# Nanobody substitutions against an anti-sigma factor antagonist

The target was an anti-sigma factor antagonist from Desulfovibrionaceae.

Target sequence: MGAGWKMESSIDKALIKIIGEVDFTGTPELREEMHDFVKNTAGEVQVDLSELDYLDSSGLASLIELRRILSKEGRSVRIIAVTEQVDRLLNLTQVKSLFGVT

Starting nanobody (VHH), numbered sequentially along the chain: QVQLQESGGGLVQPGGSLRLSCAASGFTVRNSPMSWVRQAPGEGREWVSDITHNRGDTYYADSVKGRFTIARDNVKNTLYLLMDSLKSDDTAVYYCARHEVDVEEATANLYWGQGTQVTVSS

A model of the two together, with the target as the first chain:
Amino acid sequence: MGAGWKMESSIDKALIKIIGEVDFTGTPELREEMHDFVKNTAGEVQVDLSELDYLDSSGLASLIELRRILSKEGRSVRIIAVTEQVDRLLNLTQVKSLFGVT
Amino acid sequence: QVQLQESGGGLVQPGGSLRLSCAASGFTVRNSPMSWVRQAPGEGREWVSDITHNRGDTYYADSVKGRFTIARDNVKNTLYLLMDSLKSDDTAVYYCARHEVDVEEATANLYWGQGTQVTVSS
């Protein structure tokens, strides 16, 4: 729980869903929640951003960091859905391929 | 040190035109993805336009498409927003923003200018 966003999760599916708006003020708490969650999961982590109305570069950095951490364990991360704004950010920063987004 | 300074705002009549400038230092505008974002009184920040690094592909919010043009001048190291056919709904503080992403270090940063006021009044 943070100002303007929340995270829902499923251990069985290794799924994270982020809802709301994430900027630099919310990123530290989001990063900790994601890291704590994935420790209890196995396999590929799926990230649902279909209800994430706003993400800036700081929030993006937390996702890149999550990918790096999981990669060291031989695991991957995939973004399965995005909003229009998040899609623009991923295109602008040219990181779609890192997360399996086409 | 990265610095962004917007200028060129002012008071204009509906249907008028303005050119906003964002003078950049501490980095090369060609080498960074950059954006224009605006904030009307009492509202959140609204994305206006993007330009990608190197190739300079441009993207626009539906509300400004066909009226606004993002451009950069690599010699002056400056980002521009050319605004035509201005409407009262365009009244806002306009900010330029620089995105910095380093996949290897797992970092990303967002740098903002102080903004320039655009007022479109009848």

Nothing here was measured experimentally; all structures and binding effects are computational predictions.

## 1. Alanine 108 to arginine

Changing alanine 108 to arginine in the binder's CDR3 loop had a negative predicted effect. Ala108 had rested against Ser57 and Ala61 on a target helix, whereas the arginine design could not be placed on the target with confidence. A long, charged side chain was probably a poor match for a spot where a methyl group had sat close to the helix. The starting design remained the current lead.

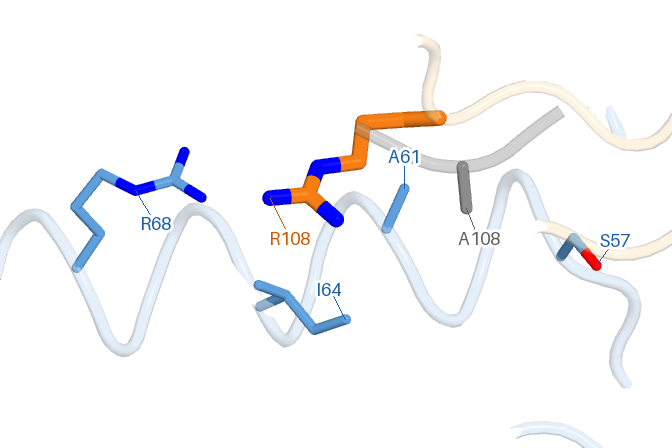
Alanine 108 to arginine, with the old side chain in gray, the new one in orange, and target residues Ser57, Ala61, Ile64 and Arg68 in blue. These views use one predicted model apiece and draw its polar contacts as dashes; only those that persist from model to model count as bonds in the text.

## 2. Tyrosine 59 to arginine and histidine 99 to tyrosine

This design combined tyrosine 59 to arginine in CDR2 with histidine 99 to tyrosine in CDR3, and the predicted effect was positive. Tyr59 had made no consistent contact, while Arg59 formed a salt bridge with target Asp87. His99 had hydrogen-bonded to target Ser57 and touched Leu92. Tyr99 gave up that bond but lay against Ser57, Leu89, Leu92 and Thr93.

Elsewhere, binder Pro33 gained contact with target Gln94, binder Ser35 with Leu92, and binder Val101 with Val95, while binder Ala108 lost touch with Ala61. Both the charge pairing and the larger ring over the target's leucines may have helped, but their contributions could not be separated. The design became the current lead, carrying both substitutions forward.

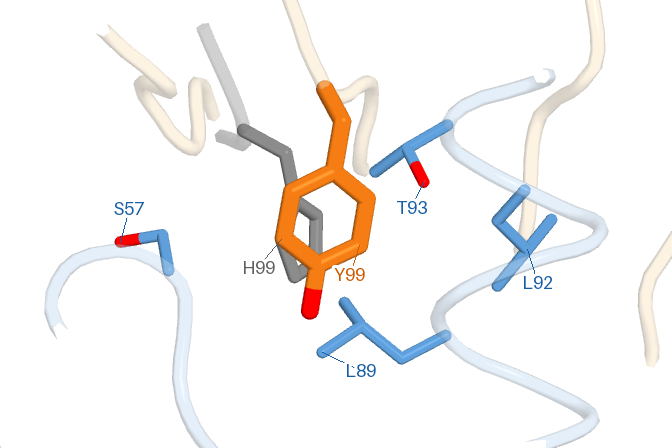
Histidine 99 to tyrosine, shown with target Ser57, Leu89, Leu92 and Thr93.

## 3. Alanine 106 to glycine

For alanine 106 to glycine in CDR3, the predicted effect was strongly negative. Ala106 had nestled against Ile64 and Glu65 on a target helix, and no reliable binding arrangement emerged with glycine. The substitution removed a methyl group and allowed the backbone more freedom, so lost packing, a looser loop, or both could have been responsible. The current lead kept Ala106.

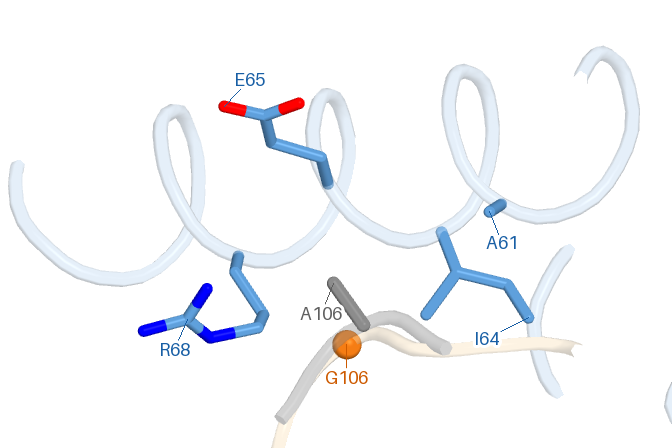
Alanine 106 to glycine beside target Ala61, Ile64, Glu65 and Arg68.

## 4. Alanine 108 to valine

The CDR3 substitution of alanine 108 to valine gave a positive predicted effect. In the current lead, Ala108 had reached only target Ser57. Valine kept that contact and extended to Leu60 and Ala61. Its compact, branched, nonpolar side chain appeared to fill space along the helix that alanine had left open, without the length or charge of arginine. Val108 was adopted into the current lead.

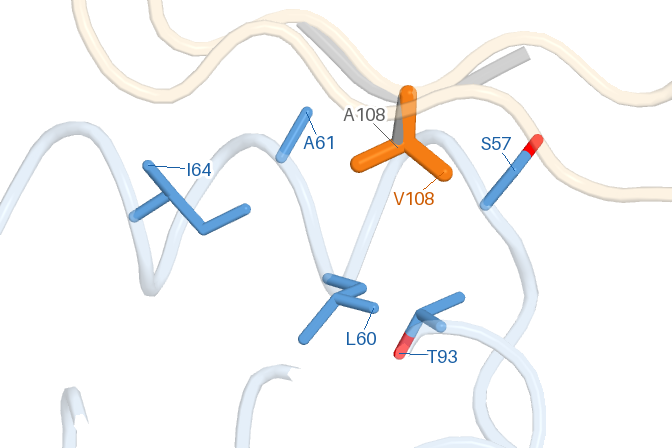
Alanine 108 to valine among target Ser57, Leu60, Ala61, Ile64 and Thr93.

## 5. Proline 33 to serine and valine 101 to asparagine

Proline 33 to serine in CDR1 was paired with valine 101 to asparagine in CDR3, with a strongly negative predicted effect. Pro33 had leaned on target Leu92 and Gln94, and Val101 on target Thr93 and Val95. The new complex was too uncertain for its contacts to be read.

Both substitutions put polar groups where nonpolar side chains had met the target, and serine also removed proline's restraint on the backbone. Either could have done the damage, and neither was kept.

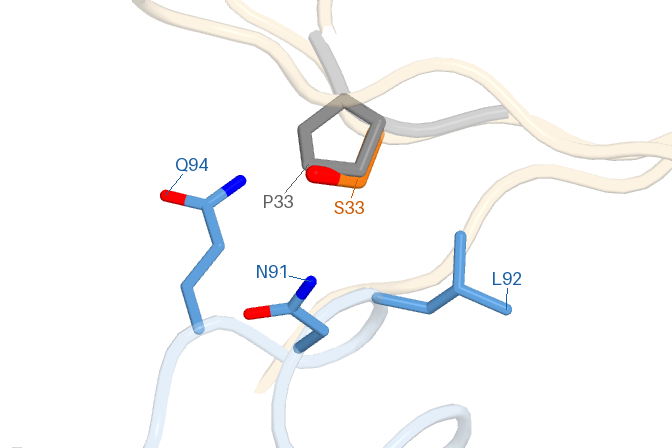
Proline 33 to serine near target Asn91, Leu92 and Gln94.

## 6. Aspartate 50 to tyrosine and valine 108 to asparagine

When aspartate 50 to tyrosine in CDR2 was made together with valine 108 to asparagine in CDR3, the predicted effect was strongly negative. Beforehand, Asp50 had touched target Leu92, and Val108 had covered target Ser57, Leu60 and Ala61. Afterward, the binder had no dependable position on the target.

The bulkier ring at 50 might have crowded the interface, or the amide at 108 might have been buried without hydrogen-bond partners. This design alone could not distinguish those possibilities. The current lead was unchanged.

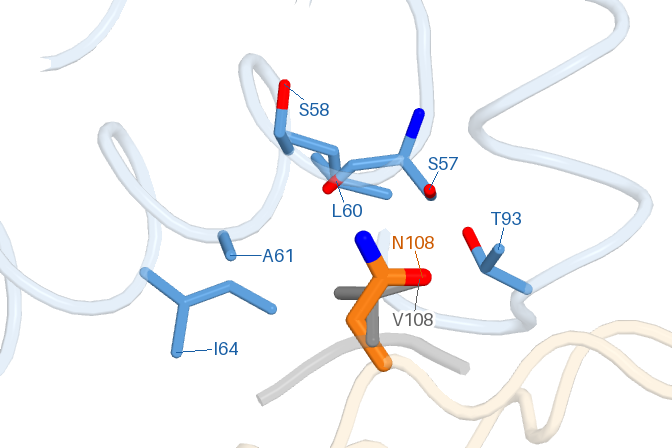
Valine 108 to asparagine, overlaid on the earlier design's pose, with target Ser57, Ser58, Leu60, Ala61, Ile64 and Thr93.

## 7. Aspartate 50 to tyrosine

Made by itself, aspartate 50 to tyrosine had a positive predicted effect. Where Asp50 had met only target Leu92, the tyrosine spread across Arg88, Asn91 and Leu92 and formed a hydrogen bond to Asn91. An aromatic ring was plausibly a better neighbor for leucine than a charged carboxylate, and tyrosine could still engage the polar side of this helix.

The result also pointed to Asn108, alone or in combination, as the likely problem in design 6. The Tyr50 design took over as the current lead.

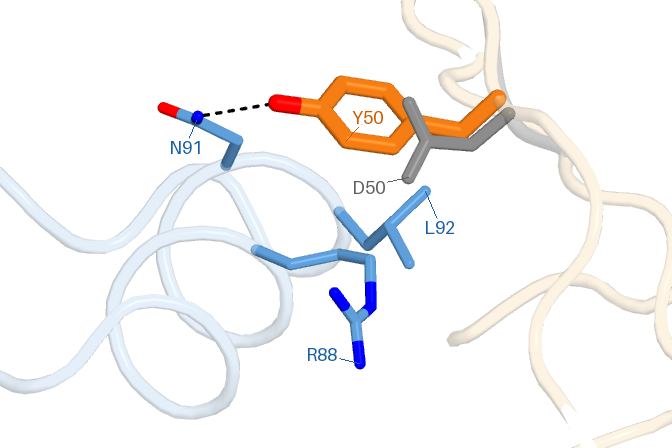
Aspartate 50 to tyrosine alongside target Arg88, Asn91 and Leu92.

## 8. Valine 108 to leucine

With valine 108 to leucine in CDR3, the predicted effect was strongly negative. Leucine retained valine's contacts with target Ser57, Leu60 and Ala61 and also reached Thr93, so the contacts alone did not explain the loss. Leucine is longer and branches farther from the backbone, which may have strained the fit in a confined space. Val108 stayed in the current lead.

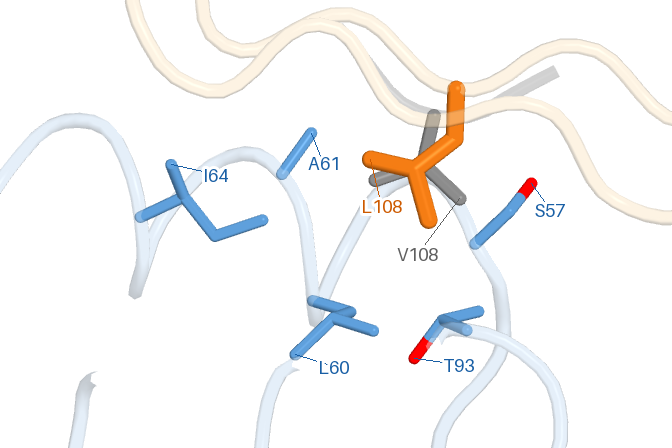
Valine 108 to leucine, with target Ser57, Leu60, Ala61, Ile64 and Thr93 drawn.

## 9. Threonine 107 to tryptophan and valine 108 to leucine

Adjacent CDR3 substitutions, threonine 107 to tryptophan and valine 108 to leucine, produced a large negative predicted effect. Thr107 had had no stable partner on the target, and the much larger tryptophan only grazed Ala61. Leu108 again met target Ser57, Leu60, Ala61 and Thr93.

Since leucine alone had been enough for a large loss, this showed only that tryptophan did not rescue it. Both substitutions were set aside.

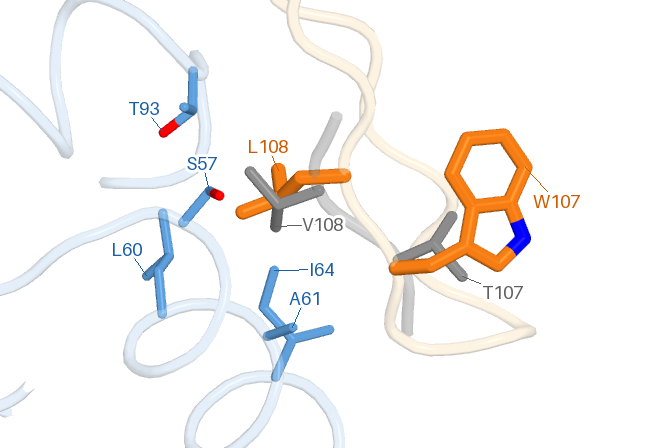
Threonine 107 to tryptophan and valine 108 to leucine, shown with target Ser57, Leu60, Ala61, Ile64 and Thr93.

## 10. Glutamate 104 to glutamine

The predicted effect of glutamate 104 to glutamine in CDR3 was essentially neutral. Both residues made a backbone hydrogen bond to target Arg68. A main-chain interaction can survive a change of side chain, which probably explained why removing the negative charge mattered so little. The current lead retained Glu104.

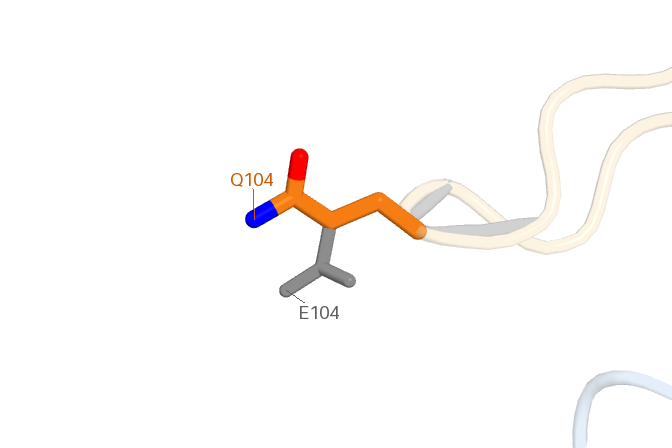
Glutamate 104 to glutamine, with no target residue near enough to be drawn.

## 11. Proline 33 to tyrosine and valine 108 to histidine

This design carried proline 33 to tyrosine in CDR1 and valine 108 to histidine in CDR3. Its predicted effect was strongly negative. In the current lead, Pro33 sat against target Leu92 and Gln94, and Val108 against target Ser57, Leu60 and Ala61. With aromatic rings replacing both compact side chains, no trustworthy complex was obtained. A poor fit at either site was plausible, but the pair did not reveal which mattered more, and neither went forward.

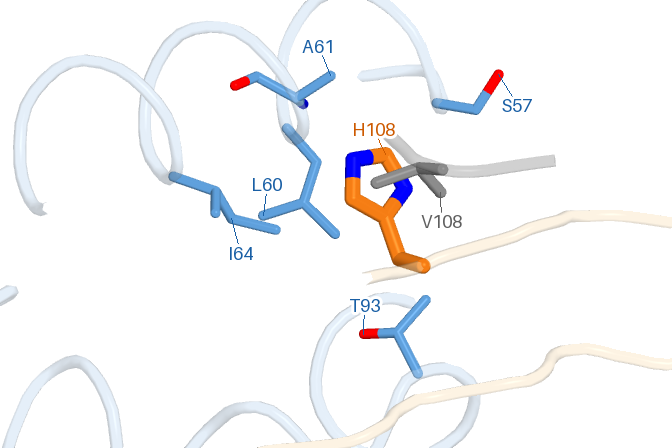
Valine 108 to histidine, superimposed on the earlier design's pose, beside target Ser57, Leu60, Ala61, Ile64 and Thr93.

## 12. Valine 108 to tyrosine

Changing valine 108 to tyrosine led to a large negative predicted effect. Valine's packing against target Ser57, Leu60 and Ala61 gave way to an uncertain placement of the whole binder. In line with the arginine and leucine designs, this suggested that the space beside the helix could not comfortably hold a side chain much larger than valine. The current lead stood.

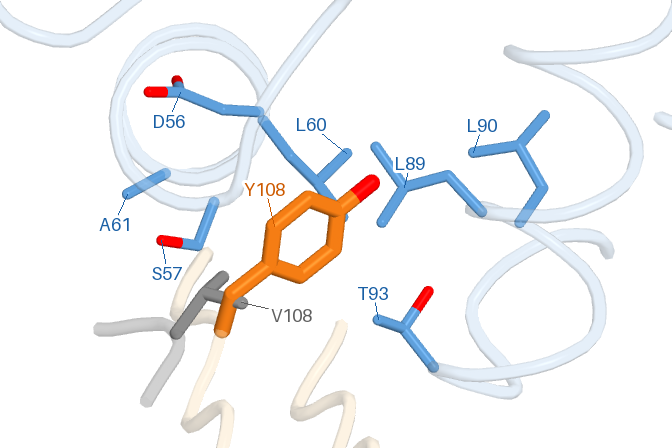
Valine 108 to tyrosine, laid over the earlier design's pose, with target residues including Ser57, Leu60, Ala61, Leu89 and Thr93.

## 13. Proline 33 to histidine

For proline 33 to histidine in CDR1, the predicted effect was negative by a wide margin. Proline had fitted against target Leu92 and Gln94, but the histidine design settled into no convincing bound arrangement. Proline's small nonpolar ring and its restriction of the backbone may both have been useful here, and histidine offered neither. Pro33 was kept.

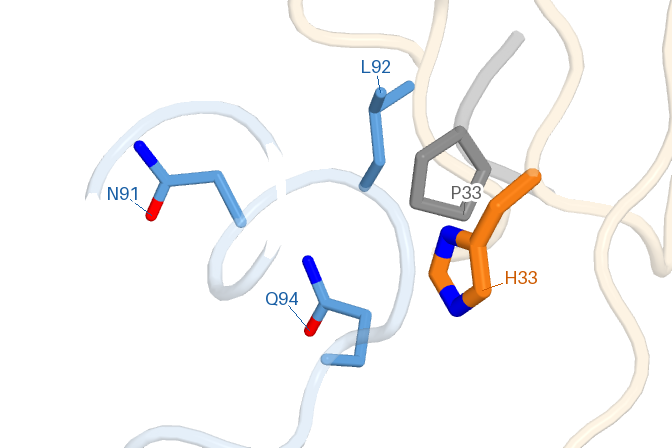
Proline 33 to histidine next to target Asn91, Leu92 and Gln94.

## 14. Glutamate 104 to aspartate

Glutamate 104 to aspartate in CDR3 had a negligible predicted effect. The backbone hydrogen bond to target Arg68 persisted with the shorter side chain. Taken with the glutamine design, this suggested that modest changes in length or charge were unimportant at this position. The current lead was not replaced.

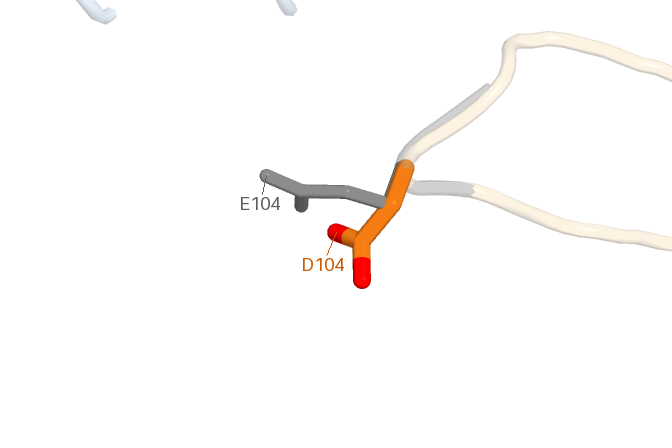
Glutamate 104 to aspartate, with no target residue within drawing distance.

## 15. Valine 108 to alanine

Returning valine 108 to alanine gave a strongly negative predicted effect. Alanine still touched target Ser57 and Leu60 but no longer reached Ala61, and binder Tyr99 picked up a contact with Ser57. That addition evidently did not compensate for what was probably an underfilled site. Valine had now been favored over alanine both with and without Tyr50, and it remained in the current lead.

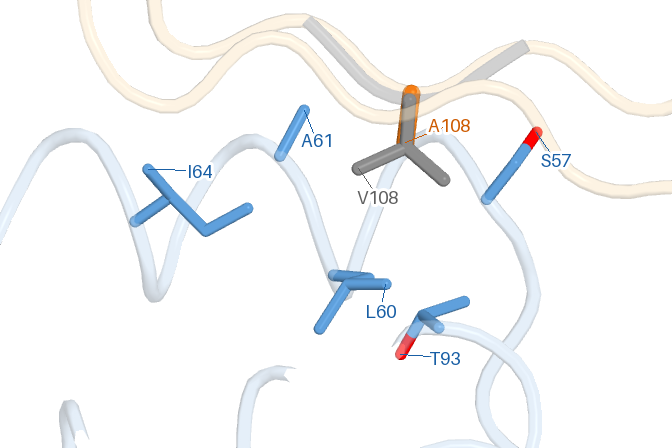
Valine 108 to alanine amid target Ser57, Leu60, Ala61, Ile64 and Thr93.

## 16. Proline 33 to tyrosine

As a single CDR1 substitution, proline 33 to tyrosine had a negative predicted effect. Tyrosine preserved the contacts with target Leu92 and Gln94 and added Asn91, so lost contacts did not account for the result. Losing proline's rigidity was a possible cause. Bulk alone was unlikely to be the answer, because the smaller histidine had fared worse.

The loss was also milder than in design 11, which suggested that His108 had added to the damage there. The current lead kept Pro33.

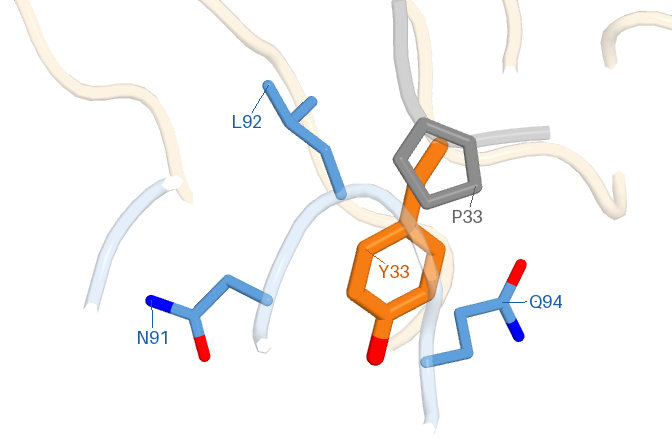
Proline 33 to tyrosine, shown with target Asn91, Leu92 and Gln94.

## The best design

Design 7 was the best overall, with a strongly positive predicted effect relative to the start. It carried aspartate 50 to tyrosine, tyrosine 59 to arginine, histidine 99 to tyrosine and alanine 108 to valine, and its interface was modelled with confidence.

Final sequence: QVQLQESGGGLVQPGGSLRLSCAASGFTVRNSPMSWVRQAPGEGREWVSYITHNRGDTRYADSVKGRFTIARDNVKNTLYLLMDSLKSDDTAVYYCARYEVDVEEATVNLYWGQGTQVTVSS

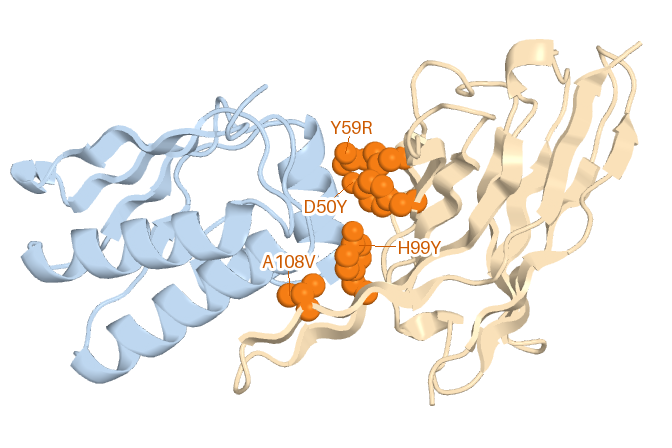
The whole final complex, with the target in pale blue, the binder in pale orange, and the side chains that differ from the start as orange spheres.

## What this target wants from a binder

The predictions favored aromatic and compact nonpolar side chains around the target's Arg88 to Val95 stretch, centered on Leu92. Binder Pro33, Ser35, Tyr50 and Tyr99 all met that leucine, and Tyr50 also hydrogen-bonded to target Asn91. Around them, binder Trp47 rested on target Arg88, binder Val101 on Thr93 and Val95, and binder Val103 on Leu98. Single substitutions supported tyrosine over aspartate at binder position 50, and proline over histidine or tyrosine at 33. Tyr99 was favored only jointly with Arg59, whose salt bridge was not among the final design's contacts.

Along the target's helical surface from Ser57 to Arg68, the predictions favored small, closely fitting side chains. Binder position 108 did best with valine, as alanine appeared too small and leucine, tyrosine and arginine too large. Designs with asparagine or histidine there also fared poorly, though each carried a second substitution. Binder position 106 favored alanine over glycine, while 104 bonded through its backbone and accepted glutamate, glutamine or aspartate about equally.

The predictions argued against replacing binder Pro33, removing the methyl group at 106, or adding bulk or polarity at 108. At both 33 and 108, a side chain that touched more of the target could still give weaker predicted binding than a compact one.